# Shaping a nanobody against a Bacteroidales DUF3876 protein

The starting design is a 118-residue nanobody whose three binding loops, the CDRs, rest against strands and loops of its target, a DUF3876 domain-containing protein from Bacteroidales.

Target sequence: MYRKEYIPAQAVDSNFRMADLQGRWKNSFGSPEVEVVRSGHGYRITYSYKTGVSITTRLFRYGGTVFFNLYGWIAIYYDPLRDVLTLSTEGDYYRVED

Starting binder sequence: QVQLQESGGGLVQAGGSLRLSCAASGSFDGIIFSGWYRQAPGKEREFVAAIVGGRLPIYADSVKGRFTISRDNAKNTVYLQMNSLKPEDTAVYYCAVERRGRDGEVYWGQGTQVTVSS

Backbone model:
């Protein structure tokens, strides 16, 4: 069975725009780096492995929750006060500069 | 540390099949990418196939429908079943794994030669 889920306390209410998620993000566990970019009227997330492979898929927003499907549904939470992105399967990510 | 041992390469005629194996010594815990690259003489190494997130297979366009990747977690082994082989599949095939970790733990095998004759 998969590991614990990461759900921050403010996960149900959204006080951010999808545009706030844009950028490159890294976590301290060495999970694949992620990048969120605007693509047309929507947003996409890219996972990048250190072997050089990247996988890109579409983000959805429903009921205040942002999520995507890569190998199951993964929720994304964002704390605008700390600028921390949380993926339900990987934990906290911190923005990297461009 | 993870040490990788590839096997199953060889000489085969076009249209034939081979199965490559990559056995890992050490823990498979935390492996988030396991797969295969190949390199033909005078060319850059190119991606072939991988299992990501422990369960999702992904393939280069050039091998889709002909190659199948699988993983046996009990044996810490990744397999590449190569069917309908073509001369352009001739290359040294390298096993590659990435373990989650802050220091970018990527491990490569020594390579196994696959030669496809017409």
């Amino acid at each position: 069975m998969y590991r614990k889920e990461y759900i921050p306390a403010q996960a149900v209410d959204s006080n951010f725009r999808m545009a706030d998620l844009q950028g490159r993000w890294k976590n301290s566990f060495g999970s694949p780096e992620v990048e969120v970019v605007r693509s047309g009227h929507g947003y996409r997330i890219t996972y990048s492995y250190k072997t050089g492979v990247s996988i890109t898929t579409r983000l959805f927003r429903y009921g205040g929750t942002v999520f995507f499907n890569l190998y199951g549904w993964i929720a994304i939470y964002y704390d605008p006060l700390r600028d921390v992105l949380t993926l339900s399967t990987e934990g906290d990510y911190y923005r990297v500069e461009d | 540390q993870v040490q990788l041992q590839e096997s199953g390469g060889g000489l085969v005629q076009a249209g034939g099949s081979l199965r490559l194996s990559c056995a890992a010594s050490g823990s498979f815990d935390g492996i988030i990418f396991s797969g295969w690259y190949r390199q033909a003489p005078g060319k850059e190494r190119e991606f072939v196939a991988a299992i990501v997130g422990g369960r999702l297979p992904i393939y280069a366009d050039s091998v889709k429908g002909r190659f199948t990747i699988s993983r046996d977690n009990a044996k810490n082994t990744v397999y590449l079943q190569m069917n309908s082989l073509k001369p352009e599949d001739t290359a040294v095939y390298y096993c590659a794994v990435e373990r989650r970790g802050r220091d970018g733990e990527v491990y490569w095998g020594q390579g196994t030669q696959v030669t496809v004759s017409s």

Residues are numbered sequentially along each chain, not by an antibody scheme. All structures and outcomes here are computed predictions, with nothing measured.

In CDR1, binder Ile32 and Phe33 flank target Tyr49. In CDR2, Val52 meets target Tyr49 and Ile55, while Arg55 and Leu56 lean on target Tyr71. In CDR3, Glu98 forms a salt bridge with target Lys50, and Arg100 forms another with target Glu90. Framework Tyr37 and Phe47 touch target Thr51 and Val53, respectively.

Each step changes the binder and is compared with the working design, the best one so far.

## Step 1: G101T + R102P

What happens when two CDR3 residues become less flexible?

Prediction: The calculation favors the pair, which enters the working design. Gly101 only grazed target Phe29 and Gly30, whereas Thr101 makes backbone-to-backbone hydrogen bonds with them. Pro102 touches lightly, as Arg102 did, and binder Arg100 gains a bond to the backbone of target Glu90. Threonine and proline restrict backbone motion, so together they may hold the loop in register.

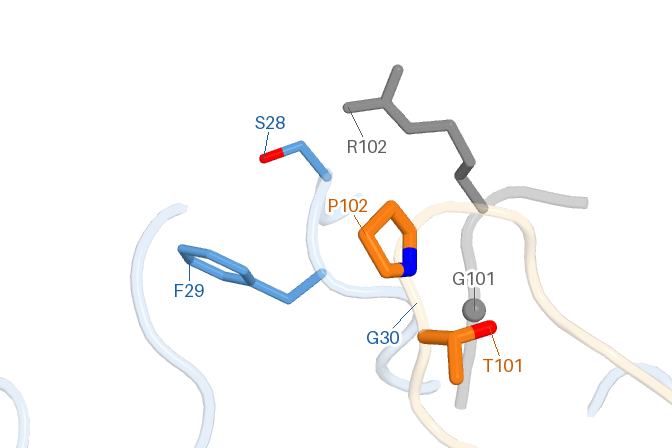
G101T + R102P beside target Ser28, Phe29 and Gly30, with old side chains gray, new ones orange and target residues blue. These views use one predicted model apiece and draw its polar contacts as dashes; the text follows the consensus of the predictions, so the two can differ.

## Step 2: G104Y + V106Y

How do two tyrosines fare farther along CDR3?

Prediction: They are strongly disfavored. Tyr104 reaches target Lys26, Gly30 and Lys50, far more than glycine did, but Tyr106 loses valine's contact with target Thr51. Binder Glu98 also loses its salt bridge to target Lys50, suggesting that the rings disturb a charge pair worth more than the added packing.

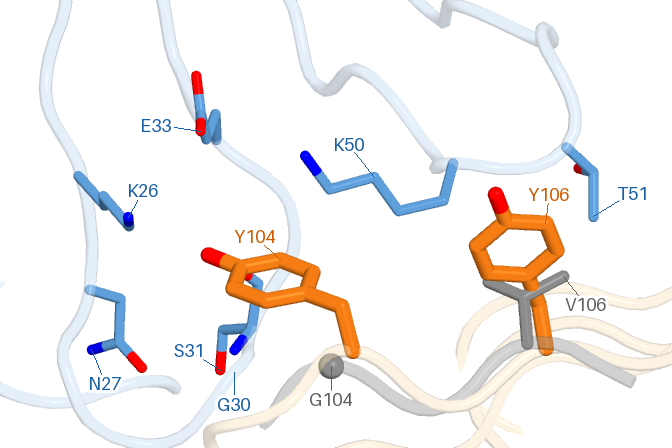
G104Y + V106Y near target Lys26, Gly30, Lys50 and Thr51.

## Step 3: I32L + R55G + V106L

What comes of two leucine swaps and a glycine in CDR2?

Prediction: This set is disfavored. Both leucines keep the earlier contacts, and Leu32 adds target Ser31. Gly55 gives up arginine's packing and hydrogen bond with target Tyr71. That loss, a looser backbone or the leucines' shapes could be responsible.

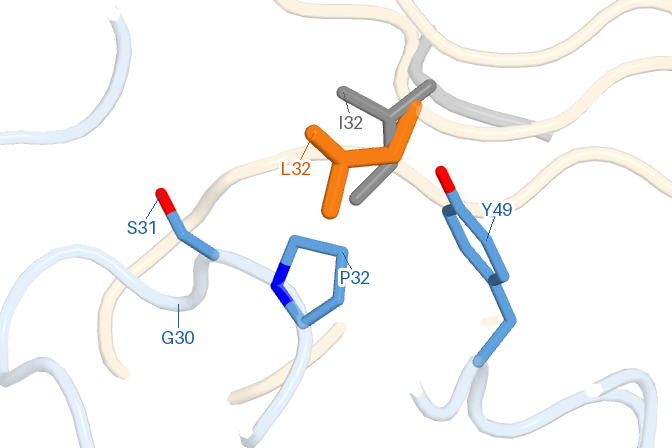
I32L near target Ser31, Pro32 and Tyr49.

## Step 4: R55A + T101G + P102R

What if position 55 shrinks while CDR3 regains its starting sequence?

Prediction: The calculation disfavors the combination. Ala55 lets go of target Tyr71, Gly101 loses the backbone bonds to target Phe29 and Gly30, and binder Arg100 loses its bond to the target Glu90 backbone. Undoing step 1 could explain this alone, so it says little about alanine.

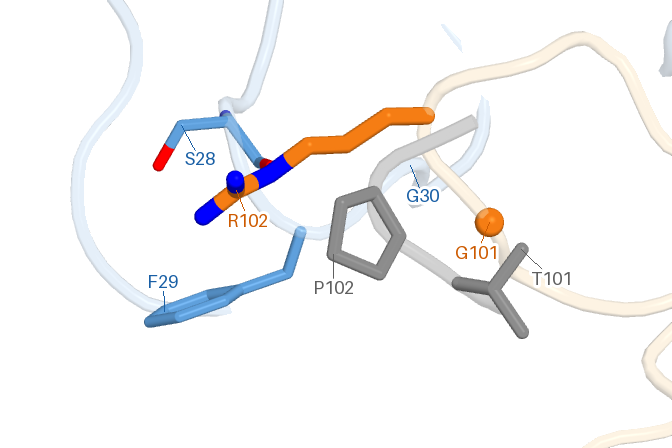
T101G + P102R beside target Ser28, Phe29 and Gly30.

## Step 5: G53M + E98P

How does the interface respond to methionine in CDR2 and proline in CDR3?

Prediction: The variant is strongly disfavored and cannot be placed reliably on the target. Proline cannot reproduce Glu98's salt bridge and hydrogen bond with target Lys50. Methionine adds bulk where Gly53 skimmed target Tyr49 and Tyr71. Either might upset the fit.

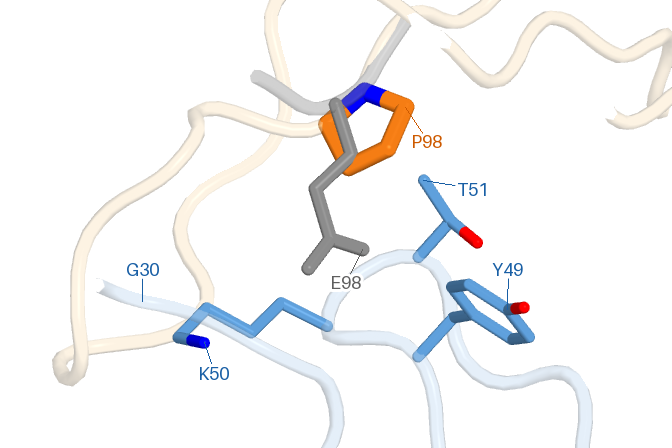
E98P laid onto the working design's pose, near target Tyr49, Lys50 and Thr51.

## Step 6: E98K + R100P

What follows from reversing one CDR3 charge and removing another?

Prediction: The calculation strongly disfavors both changes together and finds no dependable binding geometry. Lys98 would face the like charge of target Lys50, and Pro100 cannot pair with target Glu90 as arginine did. Losing the salt bridges is a likely cause.

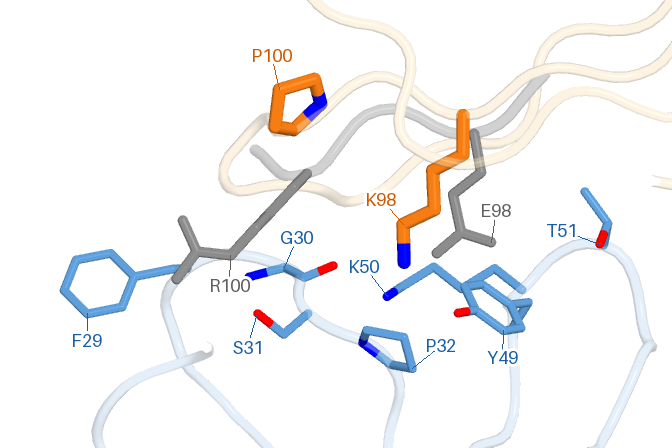
E98K + R100P laid onto the working design's pose, near target Phe29, Ser31 and Lys50.

## Step 7: F33M + R100S + G104V

What happens when two large side chains shrink and a glycine grows?

Prediction: The result is strongly disfavored, and its placement is uncertain. Phe33 had covered target Tyr49, Thr51 and Val53, Arg100 had reached target Glu90, and Gly104 had brushed target Lys50. Methionine lacks the ring and serine the charge, but the effects cannot be separated.

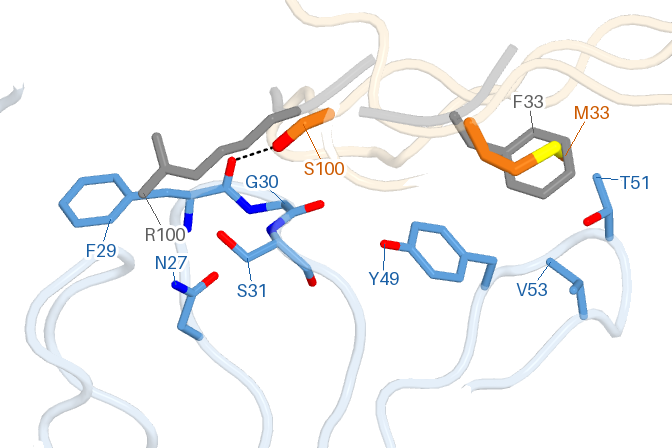
F33M + R100S near target Phe29, Ser31, Tyr49 and Val53.

## Step 8: G53L + T101G

How does moving a glycine from CDR2 to CDR3 play out?

Prediction: The exchange is disfavored. Leu53 gains packing against target Tyr47 and Leu70, plus a hydrogen bond from its backbone to target Tyr49. Gly101, however, loses the backbone bonds to target Phe29 and Gly30, and binder Arg100 again loses its bond to the target Glu90 backbone. The CDR3 losses may outweigh the gain.

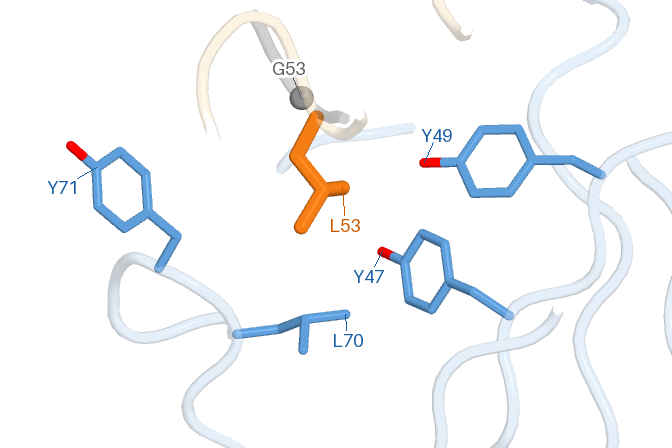
G53L among target Tyr47, Tyr49, Leu70 and Tyr71.

## Step 9: V52L + G53N

What do a longer hydrophobic residue and an amide do in CDR2?

Prediction: This pair is favored and joins the working design. Leu52 keeps valine's partners, target Tyr49 and Ile55. Asn53 hydrogen-bonds to target Tyr49 and Tyr71, which glycine scarcely reached, and rests against Tyr71. An amide can donate and accept hydrogen bonds, which plausibly suits these tyrosines, though leucine may contribute too.

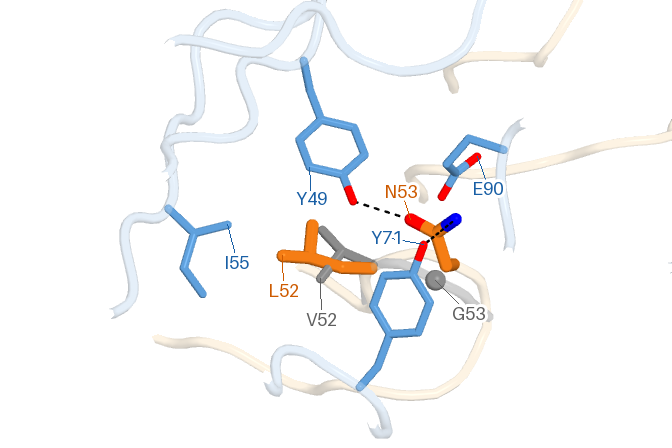
V52L + G53N near target Tyr49, Ile55, Tyr71 and Glu90.

## Step 10: G30N + I32V + R55A

What results from adjusting CDR1 and trimming the CDR2 arginine?

Prediction: The calculation favors all three together, and they are carried forward. Position 30 stays clear of the target, and Val32 still meets target Pro32 and Tyr49. Arg55 leaned on target Tyr71 but had come close to target Arg3, so alanine may relieve repulsion at some cost in packing. Binder Asn53 gains a hydrogen bond to target Glu90, while binder Arg100 gains one to target Tyr6 and loses its packing against target Gly30.

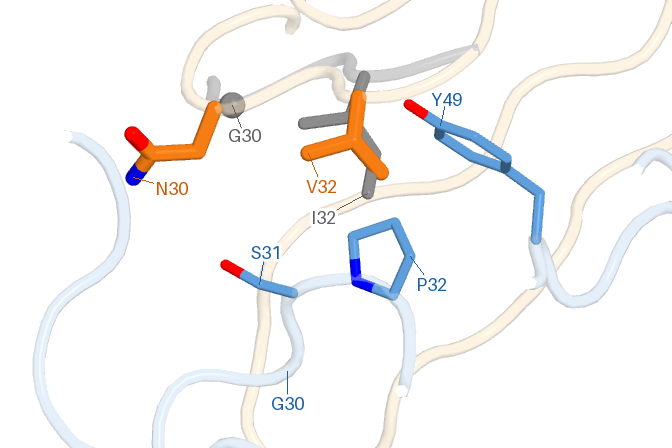
G30N + I32V near target Ser31, Pro32 and Tyr49.

## Step 11: N53A + A55K + R100S

What if a positive charge leaves CDR3 and one appears in CDR2, near a new alanine?

Prediction: These changes are strongly disfavored. Ala53 loses the hydrogen bonds to target Tyr49, Tyr71 and Glu90, and Lys55 finds no lasting partner. Ser100 bonds to target Phe29 and Ser31 but falls short of Tyr6 and Glu90. Target Glu90 thus loses both binder partners, probably a major cost.

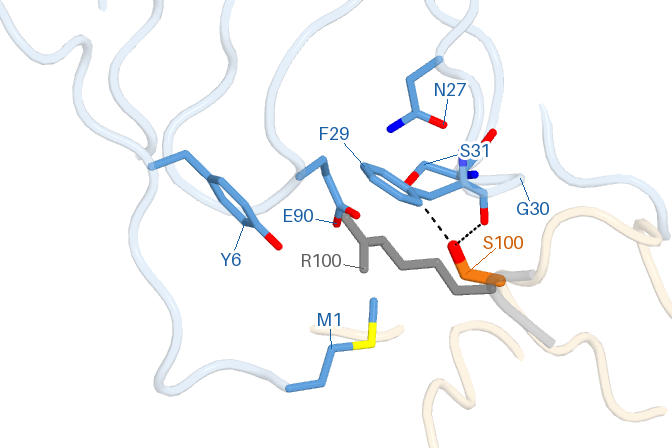
R100S near target Tyr6, Phe29, Ser31 and Glu90.

## Step 12: V32I + L52V

What happens when two hydrophobic positions return to their starting residues?

Prediction: The reversal is disfavored. Both positions keep their partners on either side of target Tyr49. Binder Arg100 loses its bond to target Tyr6, but other contacts appear, including binder Ile58 against target Ile55. The contacts do not clearly explain this result.

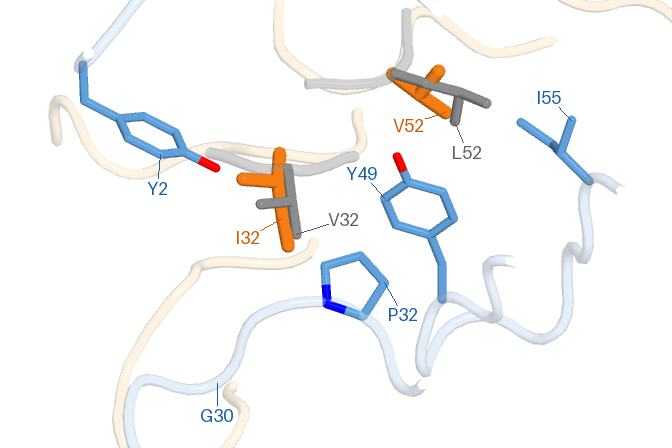
V32I + L52V near target Pro32, Tyr49 and Ile55.

## Step 13: N53Y + R100W

How do aromatic rings fare in place of two polar side chains?

Prediction: The calculation strongly disfavors them and settles on no trustworthy arrangement. Asn53 and Arg100 both bonded to target Glu90. Their replacements are bulky and uncharged, and probably cannot rebuild that network.

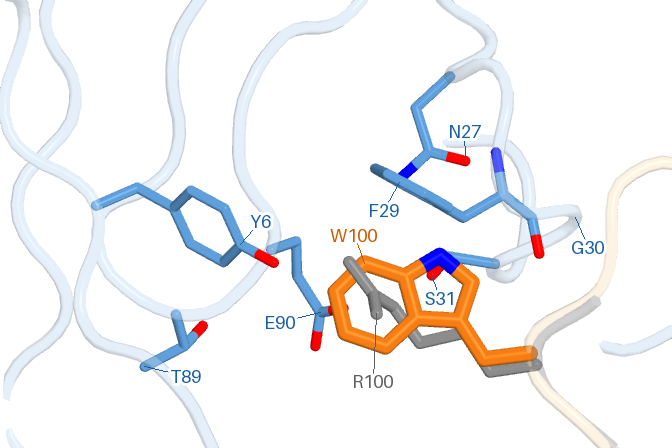
R100W near target Tyr6, Phe29, Ser31 and Glu90.

## Step 14: F33A + E98W

What comes of removing a ring from CDR1 and adding one to CDR3?

Prediction: Strongly disfavored, this variant has no reliable position on the target. Alanine is too short to span target Tyr49, Thr51 and Val53 as Phe33 did, and tryptophan lacks Glu98's charge for target Lys50. Both losses fall on the same stretch and may compound.

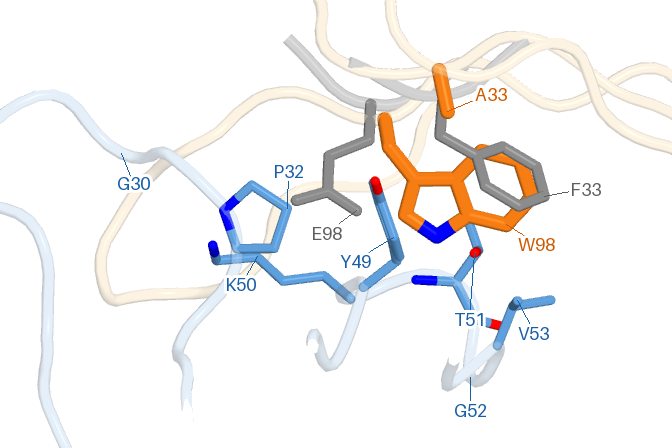
F33A + E98W laid onto the working design's pose, near target Tyr49, Lys50 and Val53.

## Step 15: L52G + L56H

What happens when both CDR2 leucines are replaced?

Prediction: The pair is strongly disfavored. Gly52 loses target Ile55 and only grazes Tyr49, while His56 keeps target Tyr71 but loses Leu70. Binder Asn53 shifts its packing from target Tyr71 to Tyr47. New hydrogen bonds appear, but apparently cannot make up for the lost hydrophobic cover.

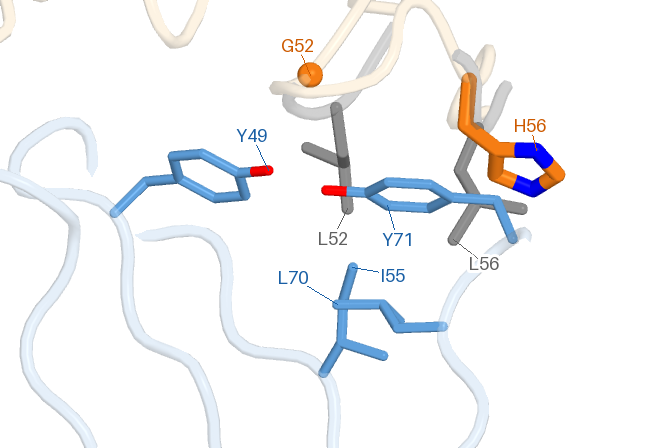
L52G + L56H near target Tyr49, Ile55, Leu70 and Tyr71.

## Step 16: F33M + T101S

How do a flexible hydrophobic chain and a smaller hydroxyl residue perform?

Prediction: The calculation disfavors them. Ser101 preserves the backbone bond to target Phe29. Met33 still touches target Tyr49 and Thr51 but misses Val53, hinting that the ring's breadth matters, although serine may also loosen CDR3.

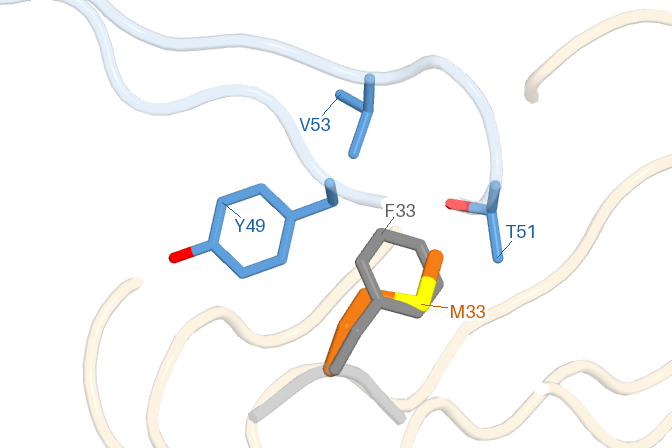
F33M against target Tyr49, Thr51 and Val53.

## Step 17: F33Y + L52I + R100E

What follows when two conservative swaps accompany a charge reversal?

Prediction: The trio is strongly disfavored. Tyr33 keeps phenylalanine's contacts, and Ile52 trades target Ile55 for Leu70. Glu100 forms a salt bridge with target Arg3 but abandons target Tyr6, Phe29 and Glu90. The new charge pair seems a poor substitute for arginine's network.

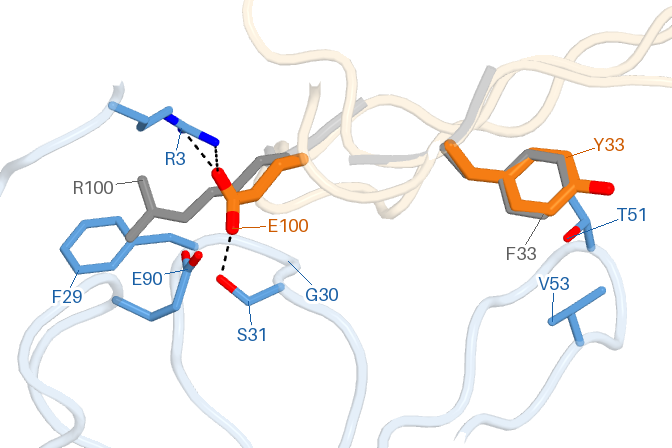
F33Y + R100E near target Arg3, Ser31, Thr51 and Glu90.

## Step 18: V32I + F33W + P102L

What do larger side chains bring to CDR1 and CDR3?

Prediction: This combination is disfavored. Ile32 keeps valine's contacts, Trp33 adds a hydrogen bond to target Thr51, and Leu102 presses on target Phe29, which proline only brushed. Binder Thr101 loses its backbone bond to that same residue, so proline may have been supporting the loop's shape.

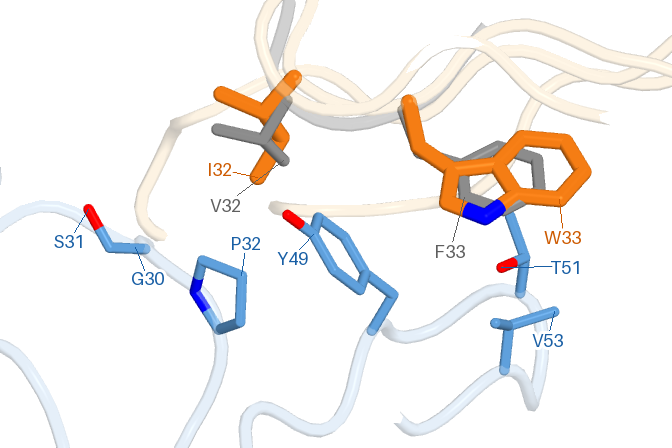
V32I + F33W near target Pro32, Tyr49, Thr51 and Val53.

## Step 19: R100L + V106P

How does CDR3 fare with leucine and another proline?

Prediction: The calculation disfavors the pair. Pro106 keeps valine's contacts with target Lys50 and Thr51. Leu100 lies along target Phe29, Gly30 and Ser31 but makes none of arginine's polar bonds, suggesting that packing replaces only part of its role.

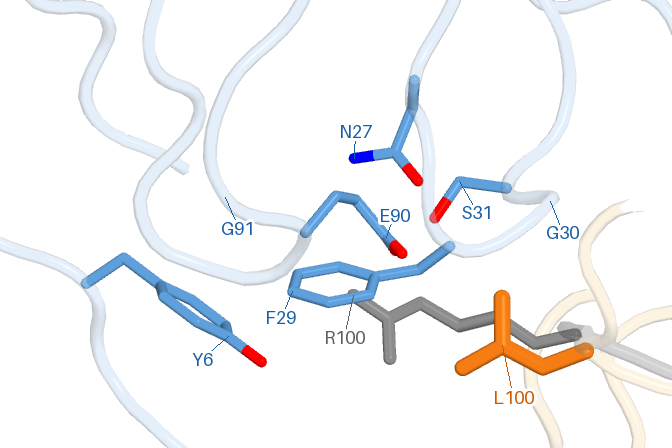
R100L near target Phe29, Gly30, Ser31 and Glu90.

## What this target wants from a binder

The best design is the working design from step 10, carrying G30N + I32V + V52L + G53N + R55A + G101T + R102P. The calculation strongly favors it over the start, and its predicted interface is confident.

Final binder sequence: QVQLQESGGGLVQAGGSLRLSCAASGSFDNIVFSGWYRQAPGKEREFVAAILNGALPIYADSVKGRFTISRDNAKNTVYLQMNSLKPEDTAVYYCAVERRTPDGEVYWGQGTQVTVSS

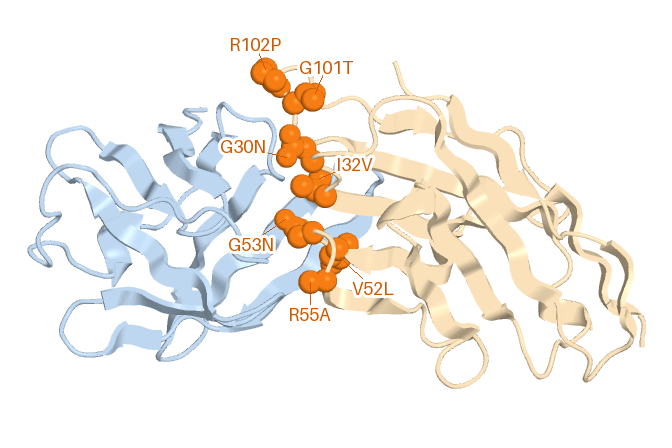
The whole final complex, with the target pale blue, the binder pale orange and side chains that differ from the start as orange spheres.

Since changes always came in groups, the value of each residue is an inference. The predictions favor complementary charges in CDR3: Glu98 for target Lys50 and Arg100 for target Glu90. Every variant replacing either is disfavored. They also favor a compact amide, Asn53, linking target Tyr49, Tyr71 and Glu90, and a restrained Thr101 and Pro102 segment that pairs with the backbone of target Phe29.

Around these polar contacts, the predictions favor hydrophobic residues of matching size. Val32, Phe33 and Leu52 surround target Tyr49, Leu56 covers target Leu70 and Tyr71, and Val106 rests on target Lys50 and Thr51. Framework Tyr37 and Phe47 also contribute contacts but were never varied.

The predictions argue against stripping that hydrophobic cover, returning glycine to position 101, crowding target Lys50 with rings and, more tentatively, placing positive charge near target Arg3. Above all, they disfavor extra contact that comes at the expense of the salt bridges or the backbone pairing.